Mutating a helical minibinder against ScpB

The starting design is a 64-residue minibinder that lays its first two helices against ScpB, a subunit of the SMC-Scp complex, from Hyphomicrobiales.

Target sequence: MVLMAVAYFQPITRAELSKIFGKEVSRDTIASLRSAALIASRRRSPTPGAPYTYVTTRHFLAAFGMETLRDLLDIEALEDAGLLSRAAAQVEAIQAEAESEEE

Starting design: NGKESTEADERVLLRLIKKQFPKVLKMEDASYFIKVLKTVLPMAEDEDFKAQLRYIIKELEAAQ

The two are predicted to dock like this:
């Protein structure tokens, strides 16, 4: 998804995002993410014709309970490591998590 | 980087959202988190991920 591609590959242009997804990333998608303050535009350089890049914001970090973007890499590593070894337990873990929410 | 990459990203994001959900549920004002989820929802492809986002949004709105 576009938000996560910005988080992993920032600073990144809309054209570069479109290449990752193999289709045009609409300006409306970018506008929605900017409107939610999840991403911001930055000019890569003062060079004429340089495209704007997009980066995640502190609001993105706060919304997802992260201190830094490095926390995101740690979570990805945990998900990858757990996928195969948790196949049988995954159904039970999801149901148990729903039951254990006292909040 | 196609469907498989998108599904992995959505699993990571869902883990983050589920971790935040009980904390936000106790907050007086969950409006920004709800806005974030509503912004992400139309970008999602996995039906289970979308269903869980809709559930969480509904629960947060009911608690407001």
């Amino acid at each position: 998804m576009v938000l996560m591609a910005v988080a992993y590959f920032q600073p990144i242009t809309r054209a570069e995002l479109s290449k990752i997804f193999g289709k045009e990333v609409s300006r409306d998608t970018i506008a929605s993410l900017r409107s939610a303050a999840l991403i911001a535009s930055r000019r890569r350089s003062p060079t004429p014709g340089a495209p704007y890049t997009y980066v995640t914001t502190r609001h993105f970090l706060a919304a997802f309970g992260m201190e830094t973007l490095r926390d995101l890499l740690d979570i990805e590593a945990l998900e990858d490591a757990g996928l195969l070894s948790r196949a049988a337990a995954q159904v039970e873990a999801i149901q148990a998590e729903a039951e254990s929410e006292e909040e | 980087n196609g469907k498989e990459s998108t599904e992995a990203d959505e699993r990571v994001l869902l883990r983050l959202i589920k971790k935040q959900f009980p904390k936000v549920l106790k907050m007086e004002d969950a409006s920004y988190f709800i806005k974030v989820l509503k912004t992400v929802l139309p970008m999602a492809e996995d039906e289970d991920f979308k269903a869980q986002l809709r559930y969480i949004i509904k629960e947060l709105e009911a608690a407001q």

Binder helix 1 covers the target's Met1, Met4, Phe64 and Ile75, while helix 2 runs from the target's Phe64 across to Ala36, Leu33 and Thr29. All structures here, and all effects of mutations, are computed rather than measured. Mutations always refer to the binder.

The first variant is p.Leu16His, at a helix 1 leucine resting against the target's Phe64 and Ile75. Predicted affinity declines from the running best, here the starting design. His16 keeps the target's Phe64 and reaches Met66 and Asp71, but lets go of Ile75. A polar ring is probably a poor substitute for leucine between these greasy side chains.

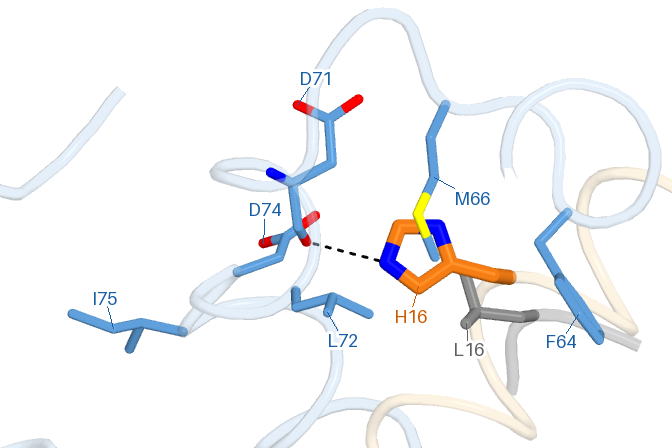
The p.Leu16His site near target Phe64, Met66, Asp71 and Ile75, with the old side chain gray, the new one orange and target residues blue. Each close-up shows one of several predicted models, with close polar atoms joined by dashes; the description keeps to bonds found in a majority of the models.

One turn earlier, p.Val12Ile enlarges a valine that touches the target's Ile75 and Glu79. The mutation appears neutral for predicted binding and is not kept. Ile12 holds the target's Ile75 and trades Glu79 for Glu76, so the extra carbon seems to fit without finding more hydrophobic surface.

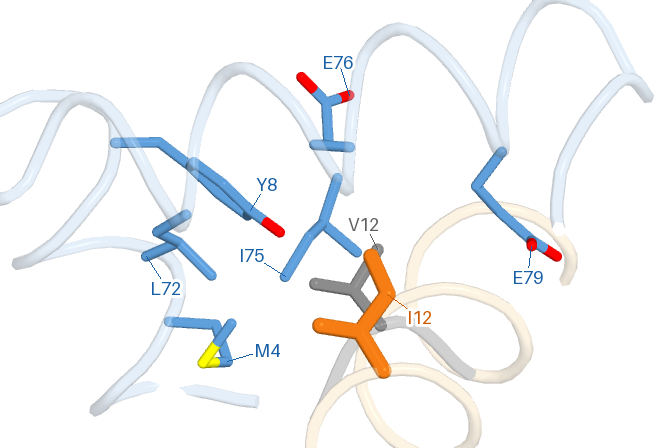
The p.Val12Ile site with target Ile75, Glu76 and Glu79.

On helix 2, p.Thr39Ala trims a threonine nestled among the target's Ser32, Leu33 and Ala36. This variant is predicted to be a much weaker binder than the running best, and it cannot be placed reliably on the target. Threonine's small branched side chain may fill a shallow hollow that alanine leaves empty.

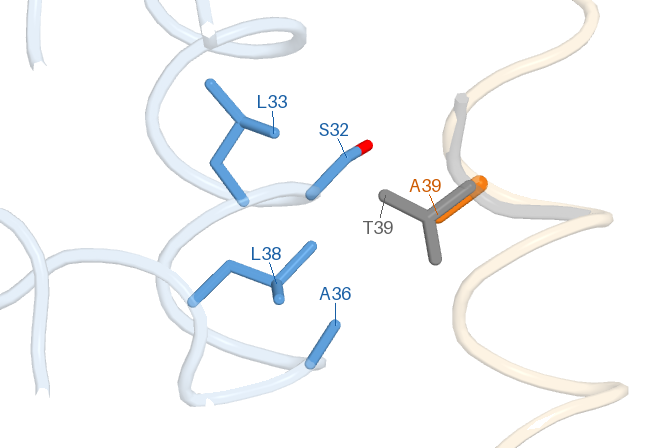
The p.Thr39Ala variant laid onto the earlier pose, with target Ser32, Leu33 and Ala36.

The next variant pairs p.Asp9Asn with p.Val36Glu. Binder Asp9 lies against the target's Met4, and binder Val36 against Leu38 and Phe64. Predicted affinity falls sharply, and the binding orientation becomes uncertain. Pushing a carboxylate between leucine and phenylalanine is the likelier problem, though the two effects cannot be separated.

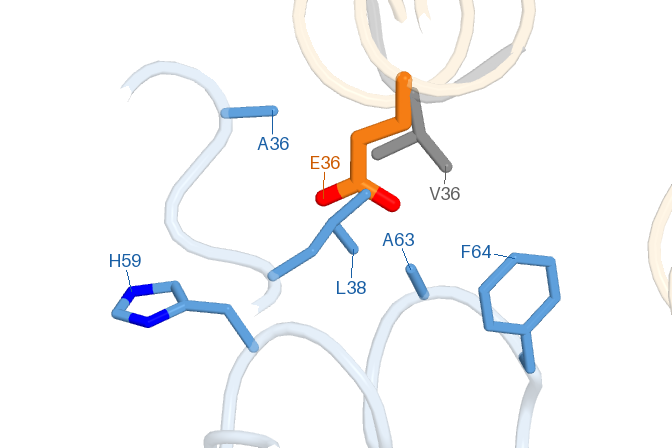
The p.Val36Glu site laid onto the earlier pose, with target Leu38, Ala63 and Phe64.

With p.Gln20Tyr, a ring replaces the helix 1 glutamine that meets the target's Phe64 and Gly65. The mutation appears to compromise modelled binding severely, leaving no trustworthy complex to inspect. Glutamine's slender, flexible, polar side chain may suit this edge of the site in a way that a rigid ring cannot.

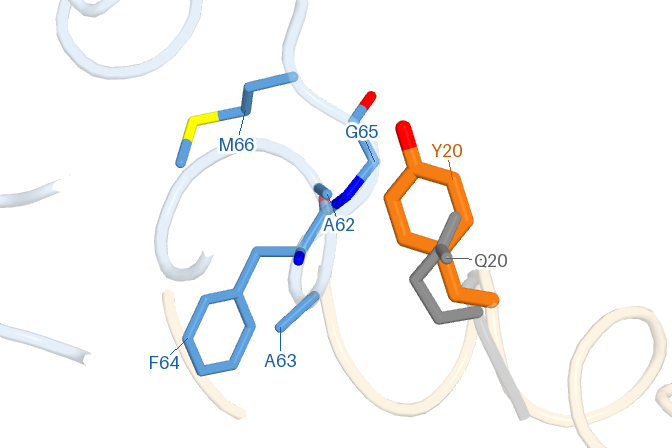
The p.Gln20Tyr variant laid onto the earlier pose, with target Ala63, Phe64 and Gly65.

The p.Leu13Tyr mutation changes a helix 1 leucine seated between the target's Met1 and Phe64. The variant is expected to bind far more weakly than the running best. It finds no dependable docking position, and I suspect the space is shaped for leucine and accommodates a ring poorly.

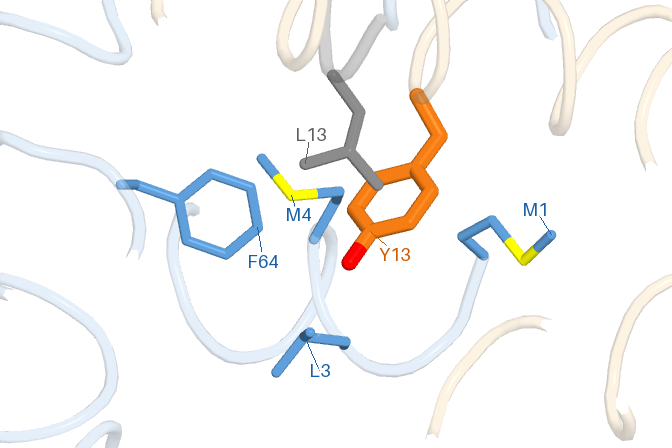
The p.Leu13Tyr site with target Met1, Met4 and Phe64.

Returning to the leucine against the target's Phe64 and Ile75, we have p.Leu16Trp. Predicted affinity drops steeply, and the placement of the binder is unresolved. Tryptophan is amply hydrophobic, so taken with histidine it suggests that shape matters here: neither flat ring reproduces the fit of a branched aliphatic chain.

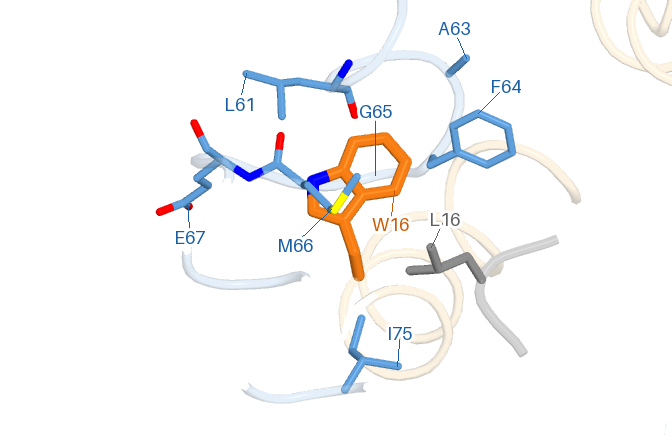
The p.Leu16Trp variant laid onto the earlier pose, with target Phe64, Met66 and Ile75.

Further along helix 1, p.Lys19Arg replaces a lysine that has no consistent contact with the target. The mutation appears to boost predicted binding, and this variant becomes the running best. Arg19 hydrogen-bonds to the backbone of the target's Phe64 and Gly65, while binder Arg11 and Arg15 pick up contacts with the target's Glu79 and Ile75, respectively. Since the charge is unchanged, the gain probably comes from the guanidinium group, whose spread of donors can engage neighbouring carbonyls together.

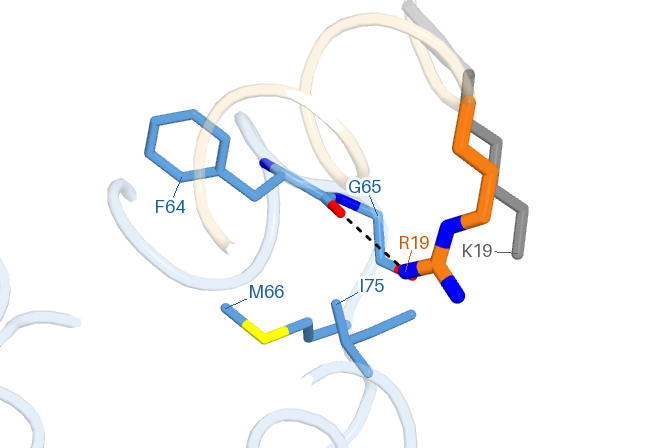
The p.Lys19Arg site with target Phe64, Gly65, Met66 and Ile75.

Next is p.Asp9Leu. In the running best, this aspartate touches the target's Met4 and hydrogen-bonds to the backbone of Met1. The variant is predicted to be the stronger binder, and it takes over as the running best, carrying Arg19 with it. Leu9 settles among the target's Met1, Met4, Ala5, Tyr8, Phe21 and Leu84. The aspartate was apparently sitting at a hydrophobic pocket, and filling that pocket seems worth more than the lost hydrogen bond. Nearby, binder Val12 reaches the target's Tyr8, and binder Arg11 and Arg15 shift from the target's Glu79 to salt bridges with Asp80 and Glu76, respectively.

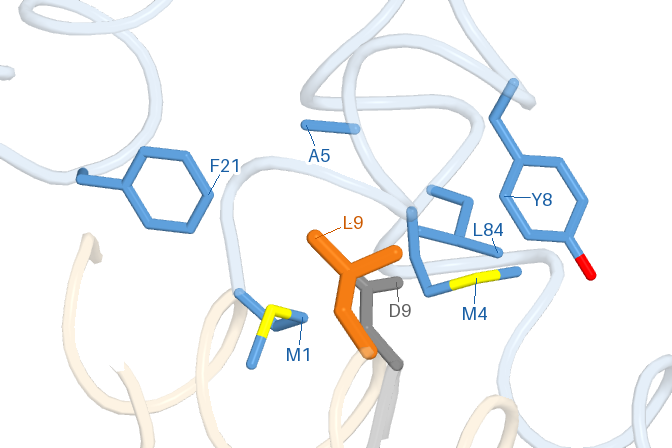
The p.Asp9Leu site with target Met1, Met4, Ala5, Tyr8, Phe21 and Leu84.

In the loop after helix 2, p.Glu45Ile replaces a glutamate that forms a salt bridge with the target's Lys23. Predicted affinity shows no real departure from the running best, which stays in place. Ile45 only grazes that lysine. The bridge seems to contribute little, as is common for ion pairs exposed to water.

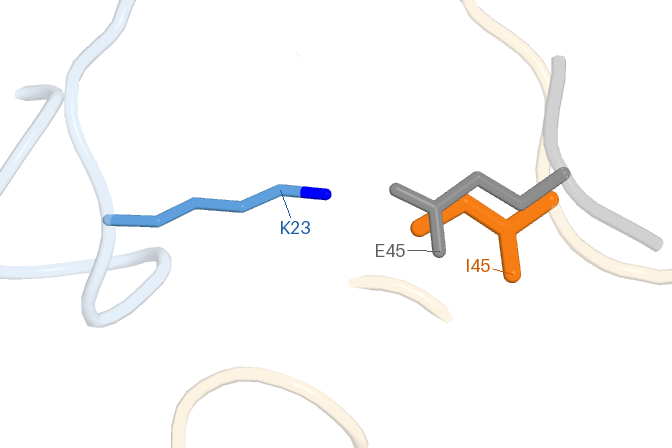
The p.Glu45Ile site with target Lys23.

The p.Glu10Arg mutation reverses the charge of a helix 1 residue that just brushes the target's Met1. It appears to damage predicted binding badly. Arg10 has the same marginal contact, and elsewhere binder Thr6 and Ala8 even gain contacts with the target's Phe21 and Leu84, respectively. The contacts do not explain this loss.

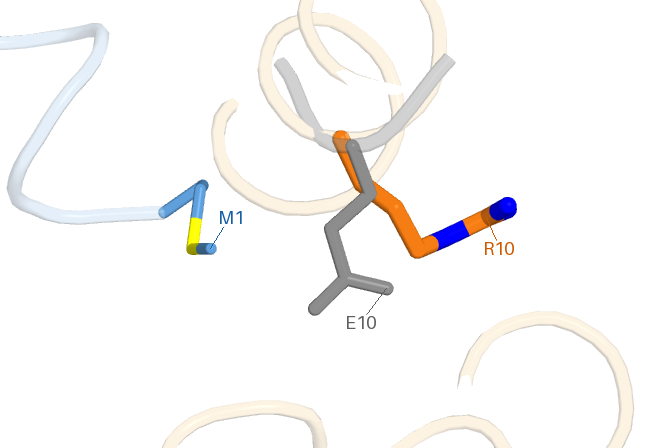
The p.Glu10Arg site with target Met1.

Then comes p.Gln20Leu, at the glutamine now resting on the target's Ala63 and Phe64. This variant is a far weaker binder in the prediction. Leu20 keeps only the target's Phe64, binder Arg19 loses its hydrogen bond to that residue's backbone, and binder Phe33 comes away from the target's Ala63. With tyrosine also disfavored, glutamine's amide and narrow shape may be what lets its neighbours seat properly.

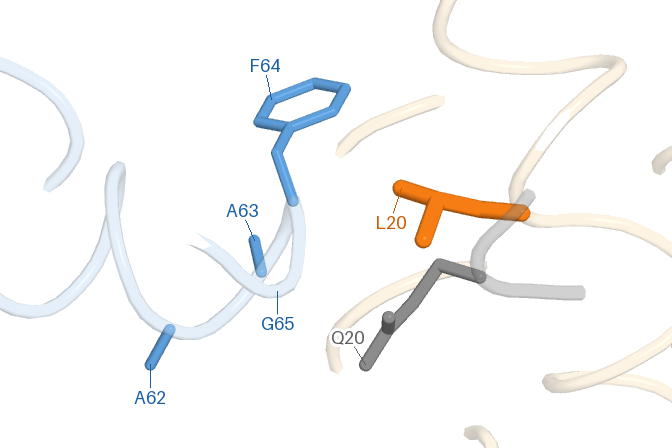
The p.Gln20Leu site with target Ala63, Phe64 and Gly65.

With p.Ile17Asn, a polar residue replaces a helix 1 isoleucine that only skims the target's Phe64. Predicted affinity declines heavily, and no well-defined complex emerges. So light a contact hardly accounts for that. Isoleucine may instead support the binder's own core, and asparagine is also a poor helix former.

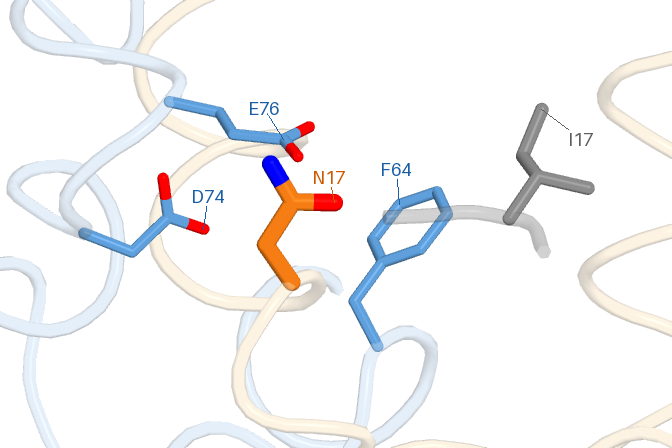
The p.Ile17Asn variant laid onto the earlier pose, with target Phe64, Asp74 and Glu76.

Near the start of helix 1, p.Thr6Ile alters a threonine at the fringe of the target's Met1 and Phe21. The effect on predicted binding appears neutral, so threonine stays. Ile6 makes firmer contact with the target's Phe21, and binder Arg15 swaps its salt bridge from the target's Glu76 to Glu79. This rim position may be too exposed to reward extra hydrophobicity.

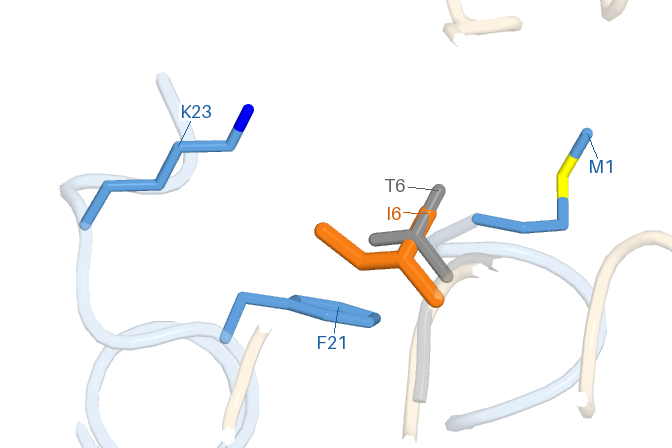
The p.Thr6Ile site with target Met1, Phe21 and Lys23.

Another variant combines p.Ala8Leu and p.Glu10Val. Binder Ala8 sits against the target's Asp80, while binder Glu10 has its glancing contact with Met1. The variant is expected to bind much more weakly than the running best. Leu8 meets the target's Leu83 and Val10 remains marginal, while binder Leu9 loses the target's Leu84 and binder Arg15 its bridge to Glu76. Leu8 could be disturbing the pocket next door, but removing Glu10 was already costly on its own, so either mutation may be responsible.

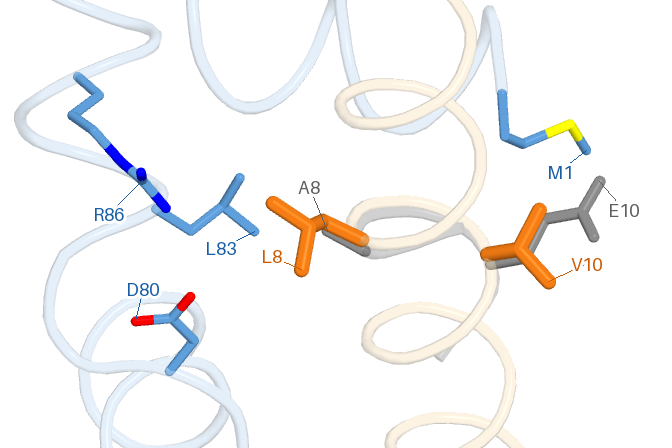
The p.Ala8Leu and p.Glu10Val sites with target Met1, Asp80 and Leu83.

The p.Leu13Phe mutation revisits the leucine that now touches the target's Met1, Met4 and Phe64. Predicted affinity falls a long way below the running best. Binder Phe13 touches the same residues, so lost contacts are not the explanation. Because phenylalanine and tyrosine both fare badly, the ring itself is a more plausible cause than tyrosine's hydroxyl.

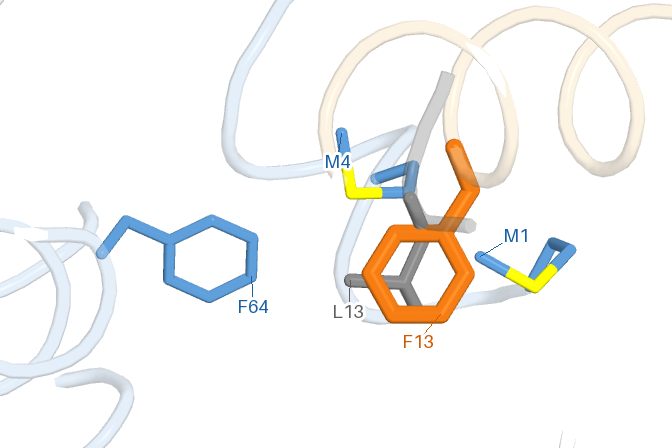
The p.Leu13Phe site with target Met1, Met4 and Phe64.

Two charged positions change together in p.Arg15Ala with p.Glu45Arg. Binder Arg15 forms a salt bridge with the target's Glu76, and binder Glu45 with Lys23. The pair appears neutral for predicted binding and is not carried forward. Ala15 touches the target's Glu79, and Arg45 puts a positive charge close to the target's Lys23. Unless the mutations offset each other, neither bridge matters much, in keeping with the isoleucine result at position 45.

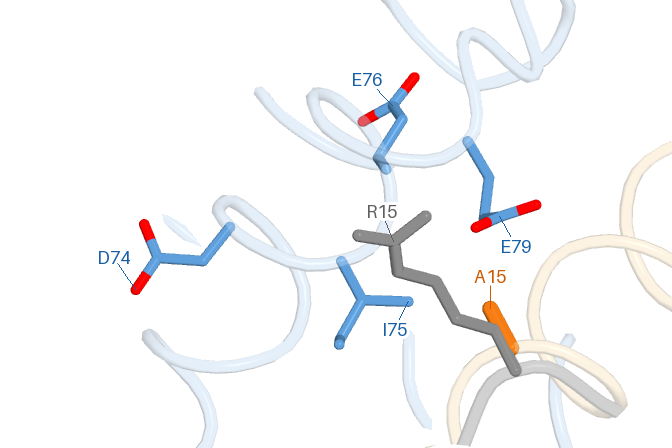
The p.Arg15Ala site with target Ile75, Glu76 and Glu79.

The next variant joins p.Ser5Ile with p.Gln52Asp. Binder Ser5, early in helix 1, lightly touches the target's Ile20 and Leu83, while Gln52 on helix 3 has no regular target contact. The variant is predicted to bind more strongly and becomes the running best. Ile5 rests on the target's Ile20 and Ala87, and binder Ala8 gains the target's Leu84. Binder Arg15 exchanges its salt bridge for a hydrogen bond to the backbone of the target's Ile75. Asp52 stays clear of the target, so extending the hydrophobic patch with Ile5 is the natural explanation, although neither mutation is tested alone.

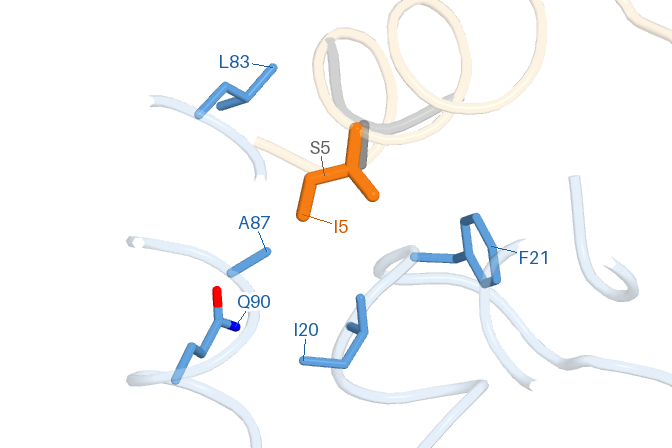
The p.Ser5Ile site with target Ile20, Phe21, Leu83 and Ala87.

On helix 3, p.Phe49Leu shrinks a phenylalanine that leans on the target's Met1. Predicted affinity is essentially level with the running best, and phenylalanine is retained. Leu49 has no lasting target contact, and the target's Met1 loses binder Leu9 while gaining binder Glu10. The ring's contact therefore looks dispensable.

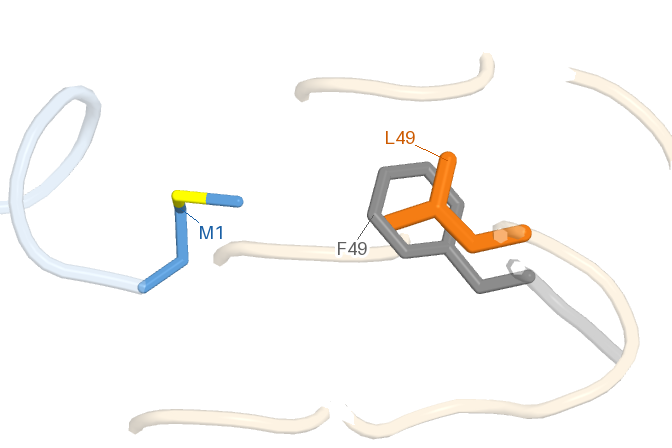
The p.Phe49Leu site with target Met1.

The best design overall carries p.Ser5Ile, p.Asp9Leu, p.Lys19Arg and p.Gln52Asp. It is predicted to bind far better than the starting design, with a confidently modelled interface.

Final design: NGKEITEALERVLLRLIKRQFPKVLKMEDASYFIKVLKTVLPMAEDEDFKADLRYIIKELEAAQ

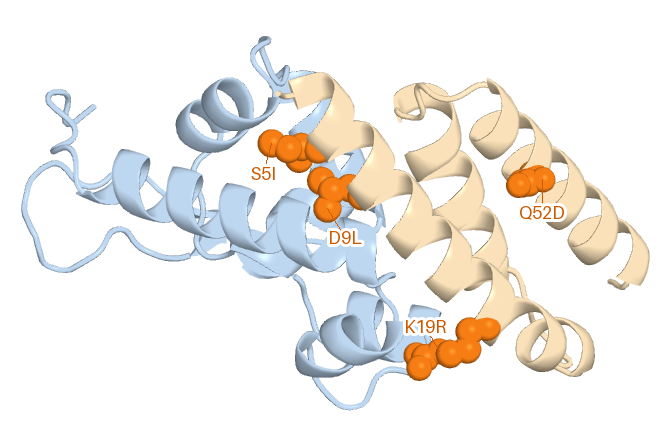
The whole final complex, with the target pale blue, the binder pale orange and the side chains that differ from the start as orange spheres.

On this target, the predictions favor an aliphatic stripe along binder helix 1. Leu9 fills the pocket lined by the target's Met4, Tyr8, Phe21 and Leu84, and Ile5 probably extends that coverage to Ile20 and Ala87. Binder Leu13 and Leu16 fit around the target's Met4, Phe64 and Ile75, and every ring tried in their place is disfavored. Beside the target's Phe64 and Gly65, the preference turns polar: arginine at binder position 19 to reach the backbone, and glutamine at 20 rather than leucine or tyrosine. On helix 2, the predictions favor threonine over alanine at 39 and, less certainly, a hydrophobic residue at 36.

Binder Glu10 and Ile17 are best left alone, although they make little contact with the target. Binder positions 6, 12, 45 and 49, and probably 15, tolerate the substitutions tried. Overall, the predictions favor well-fitted hydrophobic side chains and hydrogen bonds to the target's backbone over peripheral salt bridges, and they disfavor aromatic bulk where a leucine already fits.